# Designing a minibinder against a Nautilia peptidoglycan peptidase

An arginine, long and positively charged, sits in a loop of our target, a peptidoglycan peptidase from Nautilia. The surrounding surface mixes greasy side chains with acidic ones. The binder is a helical miniprotein of 72 residues.

Target sequence: MESKYKKIILPFLFFLLHANPTLKTGDIILRKEKNLLSDMFSQIDPCGYSHAGIIVIKDKIPYVLNIEYETTGKNLKLIKMKNFLSSTSKYIILSPNFKLDNKKLQNIINSIQKENIKFDIELSLNNKKLYCTELVDYIYYKLIHKHIYAYLYDFRNKKIITVKSLLKSKYFFKIK

Starting binder: MTFEQIKKILLKLSQSKNPKFDKEFFEIVFQLQHIERKNKENDKKELKKISKKLQKLLKELGINDDDFGFIV

This is the structural model for those sequences.
């Protein structure tokens, strides 16, 4: 026996659960890690977040492409978004305010995954190694030939891309 | 050294504006973060490797181990 209330409630509940913005490959995700590095680098150009990655949709499942230091194995990782967020206190999602060439973007991501890119311990720009924010900018630079960071931050006689610089980018807007 | 002792020293060094040996400093920071992410804070073998690198860095910076007060 099926009541009219069940039919009406089910579509309405589904609509409420679907109120969240749709994620797409190329969206940037920023998180606040609960660890030593997060505490240290949160003091450098603070914005409330400490790590960055790029969202990759595979078979309707959101993953995060990000780079982390490891002594063995691959530093560049594609992990499920749920796992990326499992140790975070908060996160934000930024979406590009321009049309993406989705095929070109996926080709860039696939190519980068084959390169076995190492984490950039030196935090140097324009070398063959990348840190988390640099990875995001690197992908977008290959896609649109423009740097998407808002500014370079002066840190200990280096120019670095901070998480705040991505957050303040004119190329992105907050969706979550 | 213990994970917490290394952490305290790194936090103190992070407040320095001296860029000398920054590569070595950040290598130690990232190695400690890796241990933390892998739940290996009590792995004596990994901590010994990091402690040796940290002691070398402190020597190169001219910092005396006895003056650090990190063995509490």
């Amino acid at each position: 026996m099926e009541s009219k209330y069940k039919k009406i409630i089910l579509p309405f509940l589904f609509f409420l659960l679907h109120a969240n913005p749709t994620l797409k490959t190329g969206d940037i995700i920023l998180r606040k890690e609960k660890n030593l590095l997060s505490d240290m680098f949160s003091q450098i150009d603070p914005c409330g977040y400490s790590h960055a990655g790029i969202i990759v949709i595979k078979d309707k499942i959101p993953y995060v492409l990000n780079i982390e230091y490891e002594t063995t194995g691959k530093n560049l990782k594609l992990i499920k978004m749920k796992n990326f967020l499992s140790s975070t206190s908060k996160y934000i999602i930024l979406s590009p305010n321009f049309k993406l060439d989705n095929k070109k973007l996926q080709n860039i991501i696939n190519s980068i995954q084959k390169e076995n890119i190492k984490f950039d311990i030196e935090l140097s720009l324009n070398n063959k190694k990348l840190y988390c924010t640099e990875l995001v900018d690197y992908i977008y630079y290959k896609l649109i030939h423009k740097h998407i960071y808002a500014y370079l931050y002066d840190f200990r006689n280096k120019k670095i891309i901070t998480v705040k610089s991505l957050l303040k980018s004119k190329y992105f807007f907050k969706i979550k | 050294m213990t994970f917490e002792q290394i952490k305290k020293i790194l936090l103190k060094l992070s407040q320095s504006k001296n860029p000398k040996f920054d590569k070595e400093f950040f290598e130690i920071v990232f190695q400690l973060q890796h241990i933390e992410r892998k739940n290996k804070e009590n792995d004596k073998k990994e901590l010994k490797k990091i402690s040796k690198k940290l002691q070398k860095l402190l020597k190169e910076l001219g910092i005396n181990d006895d003056d650090f007060g990190f063995i509490v």

All structures and binding effects here are computed estimates, and none has been tested by experiment. Each candidate is made from, and compared with, the best design so far, called the reference. Mutations always refer to the binder.

## Helices 1 and 2 and the loop between them

With Leu11His in helix 1 and Phe26Gln in helix 2, is predicted binding tightened or loosened? The starting design cannot be placed reliably on the target, so neither old residue has known partners.

Seemingly neither, and the reference stays. Trading two hydrophobic side chains for polar ones leaves the placement uncertain, with no contacts to interpret.

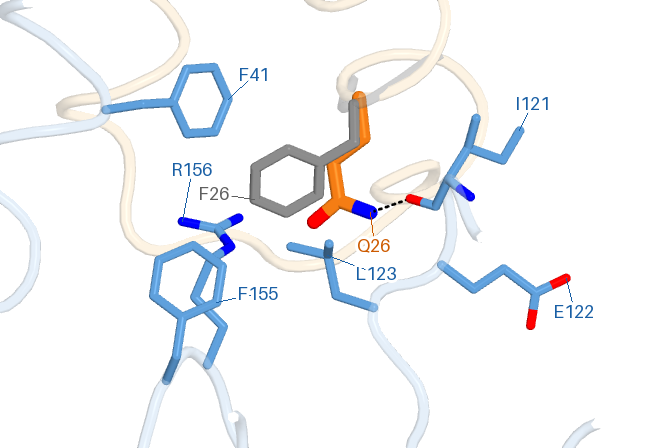
Phe26Gln near the target's Leu123, Phe155 and Arg156, with the old side chain gray, the new one orange and target residues blue. The close-ups each come from a single predicted structure, whose polar contacts are dashed; the discussion ignores those that don't recur across predictions.

Is predicted binding better after Pro19Thr, or not? Pro19 lies in the loop after helix 1 and has no established contacts.

Better, yes, and this becomes the reference. The binder now has a credible position, with Thr19 resting against the target's Arg156 and hydrogen bonding to Asn157. Threonine offers hydrogen bond donors that proline lacks and frees the backbone, and either could help the loops meet.

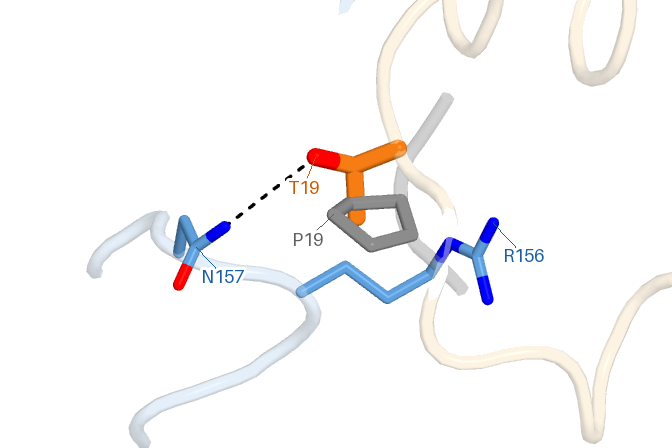
Pro19Thr beside the target's Arg156 and Asn157.

Does Gln31Leu leave modelled binding intact? Gln31, in helix 2, lies against the target's Tyr69 and hydrogen bonds to it.

Yes, essentially untouched, and the reference stays. Leucine keeps the packing without the hydrogen bond, while the binder's Phe26 loses touch with the target's Phe41. That hydrogen bond appears dispensable.

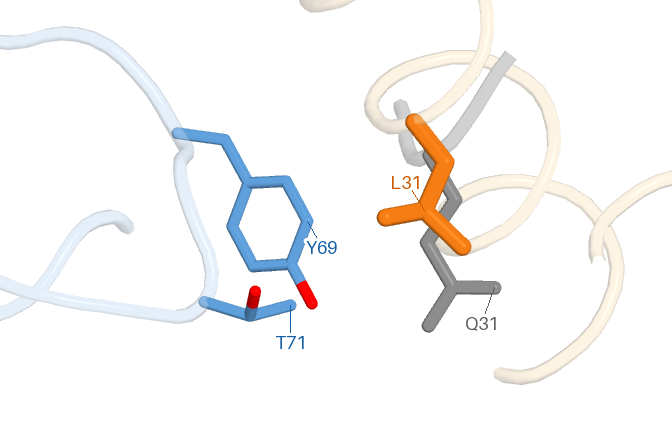
Gln31Leu with the target's Tyr69 and Thr71.

Is the variant with Gln33Asn and His34Met predicted to be a stronger binder? In helix 2, Gln33 touches the target's Leu37, and His34 its Glu70.

Yes, stronger, and both mutations are kept. Asn33 still meets Leu37, while Met34 spreads across the target's Tyr69, Glu70 and Thr71. The binder's Arg37 gains a salt bridge to Glu70, though it also nears the target's positive Lys77. Flexible methionine may suit this patch, but the credit cannot be divided between the mutations.

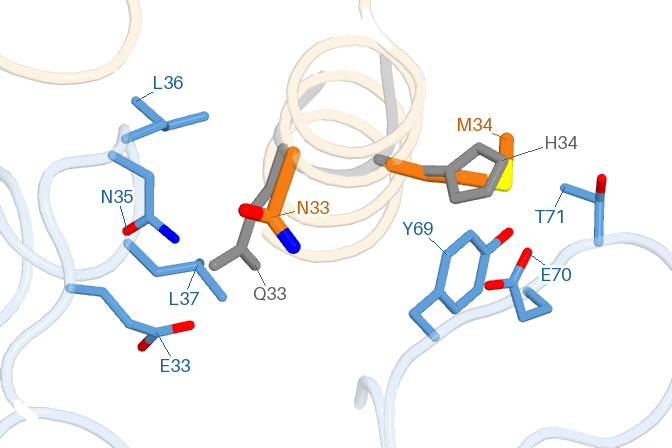
Gln33Asn and His34Met with the target's Leu37, Tyr69, Glu70 and Thr71.

With Gln15Ile, is computed binding tightened or loosened? Gln15, in helix 1, has no consistent partner on the target.

Tightened, by the look of it, and this is the new reference. Ile15 only grazes the target's Gln43 and Arg156, but other binder residues engage: the Leu13 backbone hydrogen bonds to Arg156, Ser14 bonds to Gln43, and Phe25 leans on Arg156. Meanwhile Arg37 leaves the target's Lys77, Glu27 leaves Ile121, and Gln31 loses its bond to Tyr69. The benefit is probably indirect, through how the helices sit.

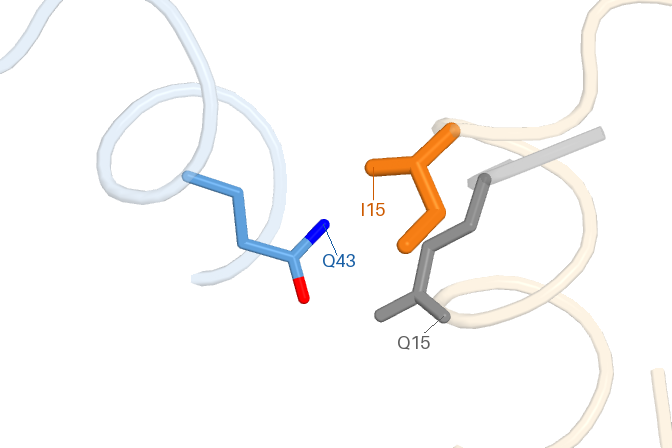
Gln15Ile near the target's Gln43.

## The helical face across from Leu36, Met40 and Glu70

Is predicted binding better after Ile15Leu, Val29Met and Lys38Arg, or not? Ile15 skims the target's Gln43 and Arg156, Val29 in helix 2 rests on its Leu36 and Met40, and Lys38 pairs with its Glu70.

Not better but worse, so the reference stays. Leu15 settles against Gln43, Met29 additionally reaches the target's Leu37, and Arg38 keeps the salt bridge. However, the binder's Asn33 loses its hydrogen bond to the Leu37 backbone. The longer methionine may crowd that spot, though no mutation is tested alone.

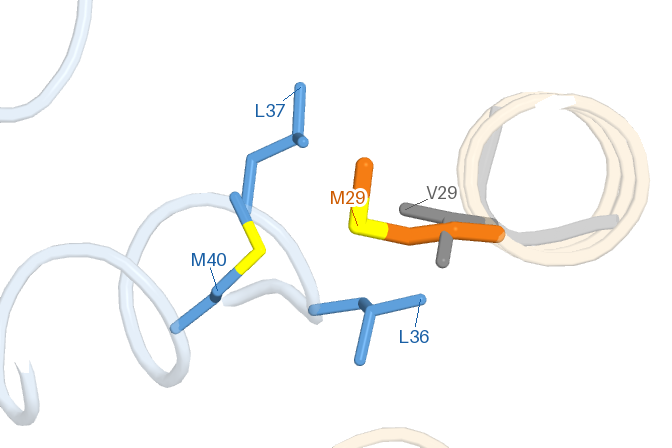
Val29Met with the target's Leu36, Leu37 and Met40.

Do Ser14Met and Glu36Thr leave modelled binding intact? Ser14 touches the target's Met40, hydrogen bonds to Gln43 and makes a backbone bond with Arg156. Glu36, in helix 2, lies on the target's Asn35 and bonds to its Leu36 backbone.

No, they impair it, and both are dropped. Met14 gives up the Gln43 bond and extends to the target's Ile44 and Phe155. Thr36 keeps only the Asn35 contact, and the binder's Leu11 parts from the target's Asp39. Extra bulk at position 14 may displace helix 1, or threonine may be too short to reach the target's backbone.

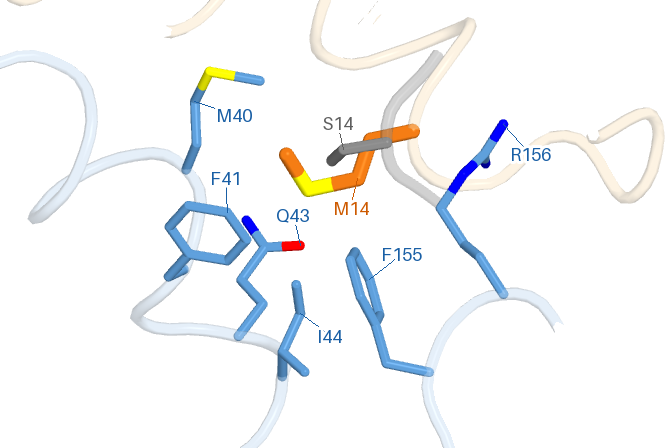
Ser14Met among the target's Met40, Gln43, Ile44, Phe155 and Arg156.

Is the variant with Asp22Tyr, Asn33Glu and Lys38Glu expected to be a stronger binder? In helix 2, Asp22 and Lys38 form salt bridges with the target's Arg156 and Glu70, respectively. Asn33 nestles against its Asn35 and Leu37, bonding to the Leu37 backbone.

No, it is predicted to be far weaker, and the reference stays. The binder can no longer be placed reliably. Plausibly, removing both charge pairs and putting an acid opposite Glu70 is too costly, though the mutations cannot be judged separately.

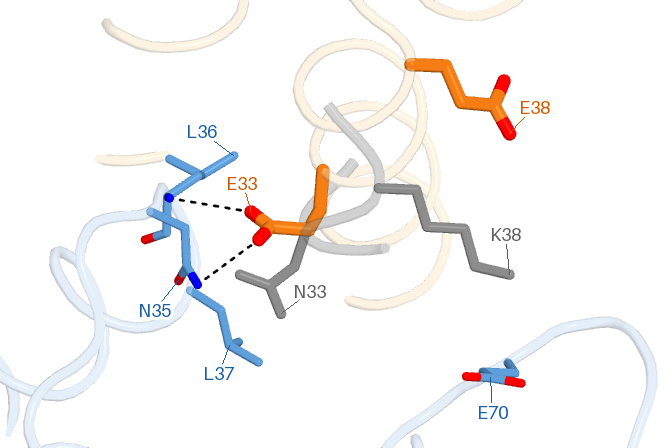
Asn33Glu and Lys38Glu with the target's Asn35, Leu36, Leu37 and Glu70.

## Helix 2 and the loops around Tyr69 and Leu123

With Phe26Tyr, Gln31Glu and Lys38Ala, is predicted binding tightened or loosened? Phe26 sits against the target's Leu123, Phe155 and Arg156, Gln31 touches its Tyr69, and Lys38 pairs with its Glu70.

Greatly loosened, by the look of it, and none is kept. Again no dependable placement emerges. Losing the lysine while adding an acid may be unfavorable near the target's glutamates, and tyrosine's hydroxyl may fit poorly among greasy neighbors.

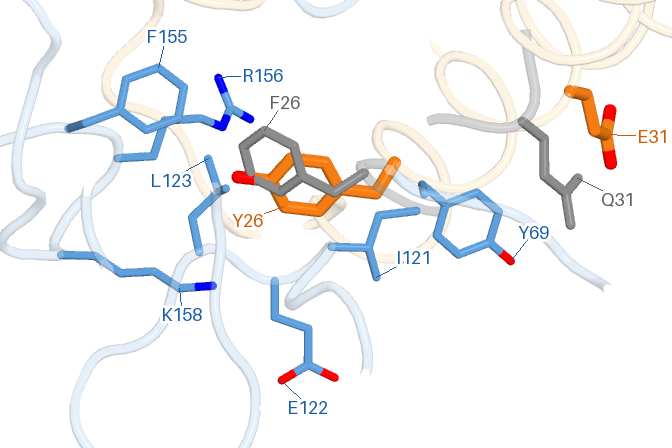
Phe26Tyr and Gln31Glu with the target's Tyr69, Leu123, Phe155 and Arg156.

Is computed binding better after Lys7Glu, Phe30Met and Met34Val, or not? Lys7, in helix 1, touches the target's Leu36 and pairs with Asp39. Phe30 sits among the target's Leu37, Tyr69, Phe119, Ile121 and Leu123, and Met34 covers its Tyr69, Glu70 and Thr71.

It is far worse, and the reference stays. Glu7 faces Asp39 with a like charge, Met30 misses Leu123, and Val34 reaches only Tyr69. The binder's Glu27 regains Ile121, but its Leu11, Ser14 and Gln31 lose contacts with Met40, Gln43 and Tyr69, respectively. Repulsion and thinner packing probably both contribute.

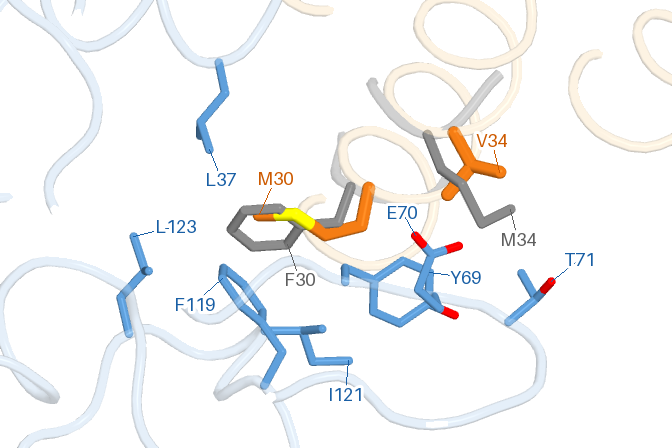
Phe30Met and Met34Val with the target's Leu37, Tyr69, Phe119, Ile121 and Leu123.

Do Glu27Thr, Glu36Ala and Arg37Lys leave predicted binding intact? Glu27 brushes the target's Ile121, and Glu36 holds its Asn35 and Leu36 backbone. Arg37 bridges the target's Glu68 and Glu70 and hydrogen bonds to the Tyr69 backbone.

No, they impair it severely, and all are dropped. Thr27 still brushes Ile121, Ala36 has no steady partner, and Lys37 pairs only with Glu68. The binder's Lys38 also loses Glu70. Arginine's broad guanidinium group can serve several partners in a way lysine seemingly cannot, although the loss at position 36 may matter too.

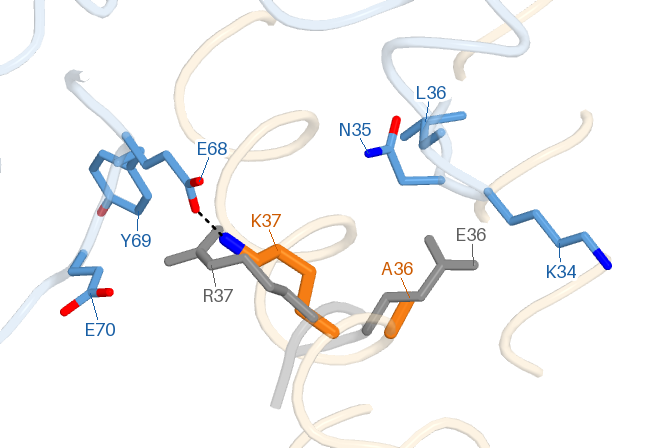
Arg37Lys and Glu36Ala with the target's Asn35, Leu36, Glu68, Tyr69 and Glu70.

Is the Phe26Leu variant predicted to be a stronger binder? The old ring contacts the target's Leu123, Phe155 and Arg156.

No, it is expected to bind about as well, and Phe26 stays. Leu26 shifts to the target's Glu122 and Leu123, while the binder's Asp22 packs against Arg156 and Glu27 against Ile121. A hydrophobic side chain here apparently need not be aromatic.

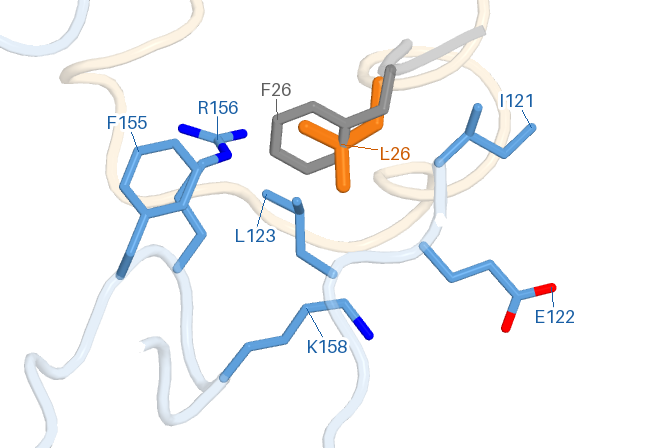
Phe26Leu with the target's Glu122, Leu123, Phe155 and Arg156.

## The rim of the interface and its surroundings

With Leu32Ala, Asn39Gly and Glu41Asp, is modelled binding tightened or loosened? Leu32, in helix 2, rests on the target's Leu36. Asn39 and Glu41, in the following loop, make no lasting contact.

Tightened, by the look of it, and all three enter the reference. Ala32 hardly reaches Leu36, and the loop residues remain free. The binder's Glu27 settles on the target's Ile121, while Val29 leaves Leu36. These contacts do not explain the gain.

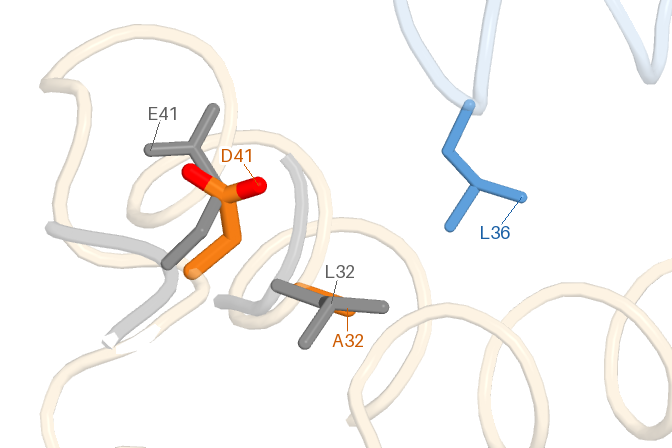
Leu32Ala and Glu41Asp, with the target's Leu36.

Is predicted binding better after Ser14Ala, Lys20Ser and Lys53Met, or not? Ser14 contacts the target's Met40, Gln43 and Arg156. Lys20 in the first loop and Lys53 in helix 3 have no regular partners.

Not better; about unchanged, so the reference stays. Ala14 keeps the Met40 contact and the backbone bond to Arg156 but loses the Gln43 bond. The binder's Ile15 now packs against Gln43, perhaps compensating, and Ser20 and Met53 remain unengaged.

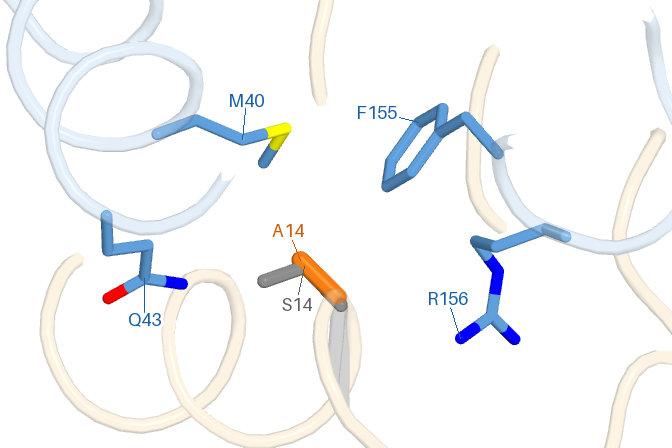
Ser14Ala with the target's Met40, Gln43 and Arg156.

Do Asn18Asp and Asp65Val leave computed binding intact? Asn18, in the first loop, makes a backbone hydrogen bond with the target's Arg156. Asp65, in helix 4, has no steady target contact.

Yes, essentially untouched, and neither is kept. Asp18 makes the same bond, presumably because it does not depend on the side chain, and Val65 stays out of the interface.

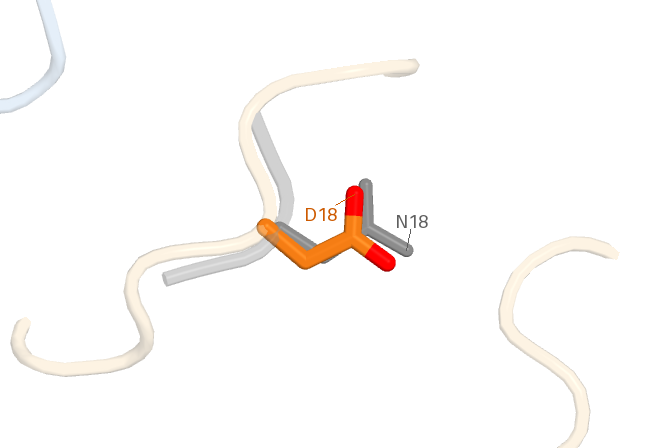
Asn18Asp, with no target residue close enough to be drawn.

## The acidic loop, helix 3 and the Met40 patch

Is the variant with Met34Tyr and Arg37Tyr expected to be a stronger binder? Met34 spans the target's Tyr69, Glu70 and Thr71, while Arg37 holds its Glu68, Glu70 and Tyr69 backbone.

No, it is predicted to be much weaker, and the reference stays. Tyr34 touches and hydrogen bonds to Glu70 alone, and Tyr37 lies against the target's Arg31. The binder's Lys38 loses Glu70, although Lys23 gains a salt bridge to Glu122 and Val29 regains Leu36. Neutral rings probably cannot replace the charge pairing with this acidic loop.

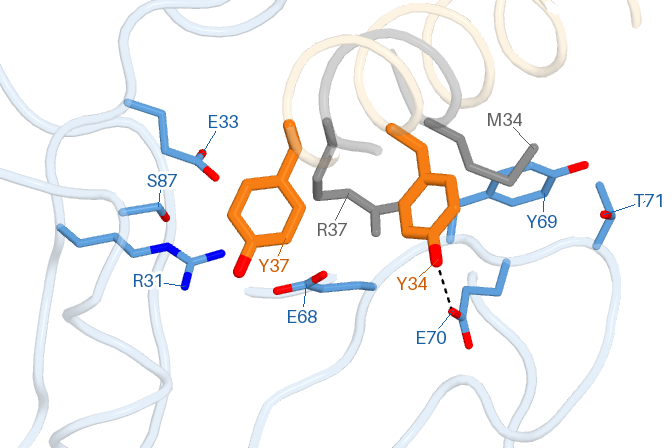
Arg37Tyr and Met34Tyr with the target's Arg31, Glu68, Tyr69 and Glu70.

With Lys56Asp, is predicted binding tightened or loosened? Lys56, in helix 3, makes no stable contact with the target.

Seemingly neither, and the reference stays. Asp56 is equally unengaged, so the charge reversal is probably too distant to matter.

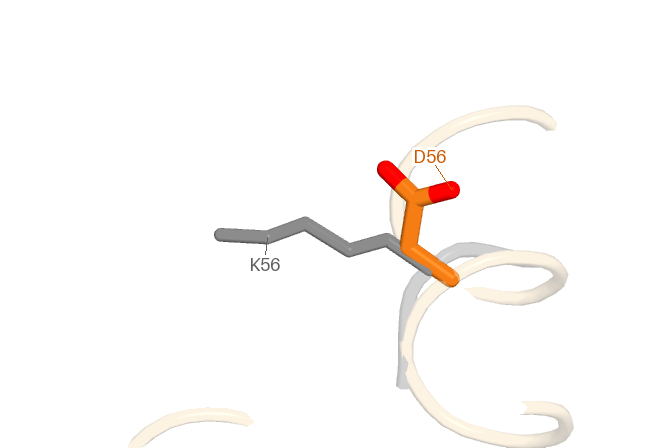
Lys56Asp, with no target residue near enough to show.

Is modelled binding better after Ser14Ala alone, or not? Ser14 touches the target's Met40, hydrogen bonds to Gln43 and makes a backbone bond with Arg156.

Not better; much the same, and Ser14 stays. Alanine keeps everything except the Gln43 bond, so the hydroxyl appears optional. The earlier setback with Ser14Met and Glu36Thr therefore more likely reflects bulk here or the change at position 36.

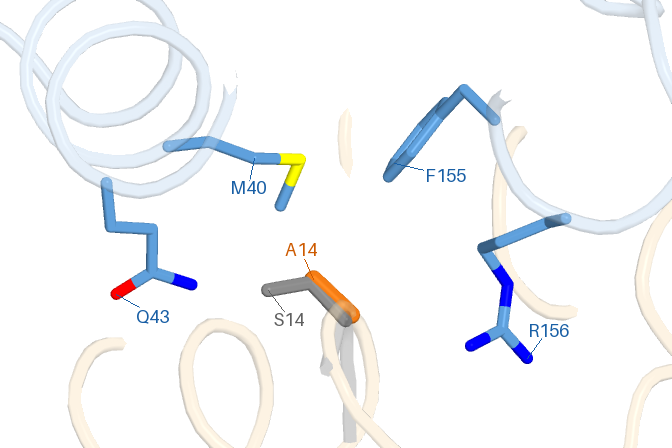
Ser14Ala beside the target's Met40, Gln43, Phe155 and Arg156.

## What the target wants from a binder

The best design carries Gln15Ile, Pro19Thr, Leu32Ala, Gln33Asn, His34Met, Asn39Gly and Glu41Asp. It has a confidently modelled interface and is predicted to bind far better than the start.

Its sequence: MTFEQIKKILLKLSISKNTKFDKEFFEIVFQANMIERKGKDNDKKELKKISKKLQKLLKELGINDDDFGFIV

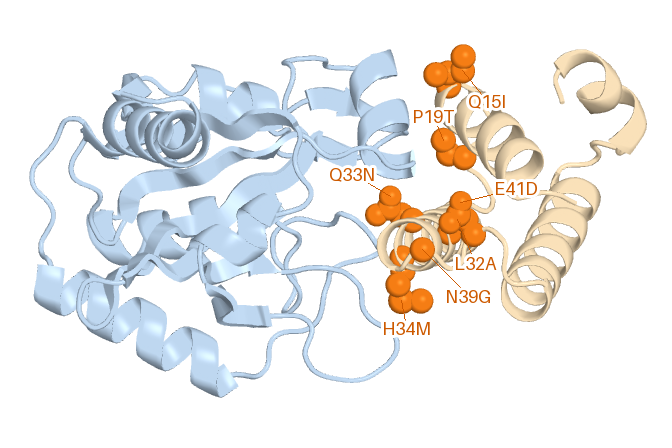
The whole final complex, with the target pale blue, the binder pale orange and side chains that differ from the start as orange spheres.

The predictions favor a binder that surrounds the target's Arg156 with backbone hydrogen bonds from positions 13, 14, 16 and 18, an acid at 22, and packing from Thr19 and Phe25. Thr19 and Ile15 are the gains traced to single mutations.

In the middle, they favor hydrophobic side chains: Phe30 among the target's Leu37, Tyr69, Phe119, Ile121 and Leu123, phenylalanine or leucine at 26, and methionine at 34 across Tyr69 to Thr71. The binder's Leu10 and Leu11 cover the target's Leu36, and a small serine or alanine at 14 fits against Met40.

Around this core, they favor Asn33 and Glu36 bonding to the target's backbone around Leu36 and Leu37, and positive charges facing its acids: Lys7 at Asp39, Arg37 at Glu68 and Glu70, and Lys38 at Glu70. These preferences rest largely on combined mutations, so individual contributions are uncertain.

The models argue against placing acids opposite the target's acids, replacing Arg37, shrinking positions 30, 34 or 36, or adding bulk at 14 or 29. The substitutions tried in helices 3 and 4 make little predicted difference.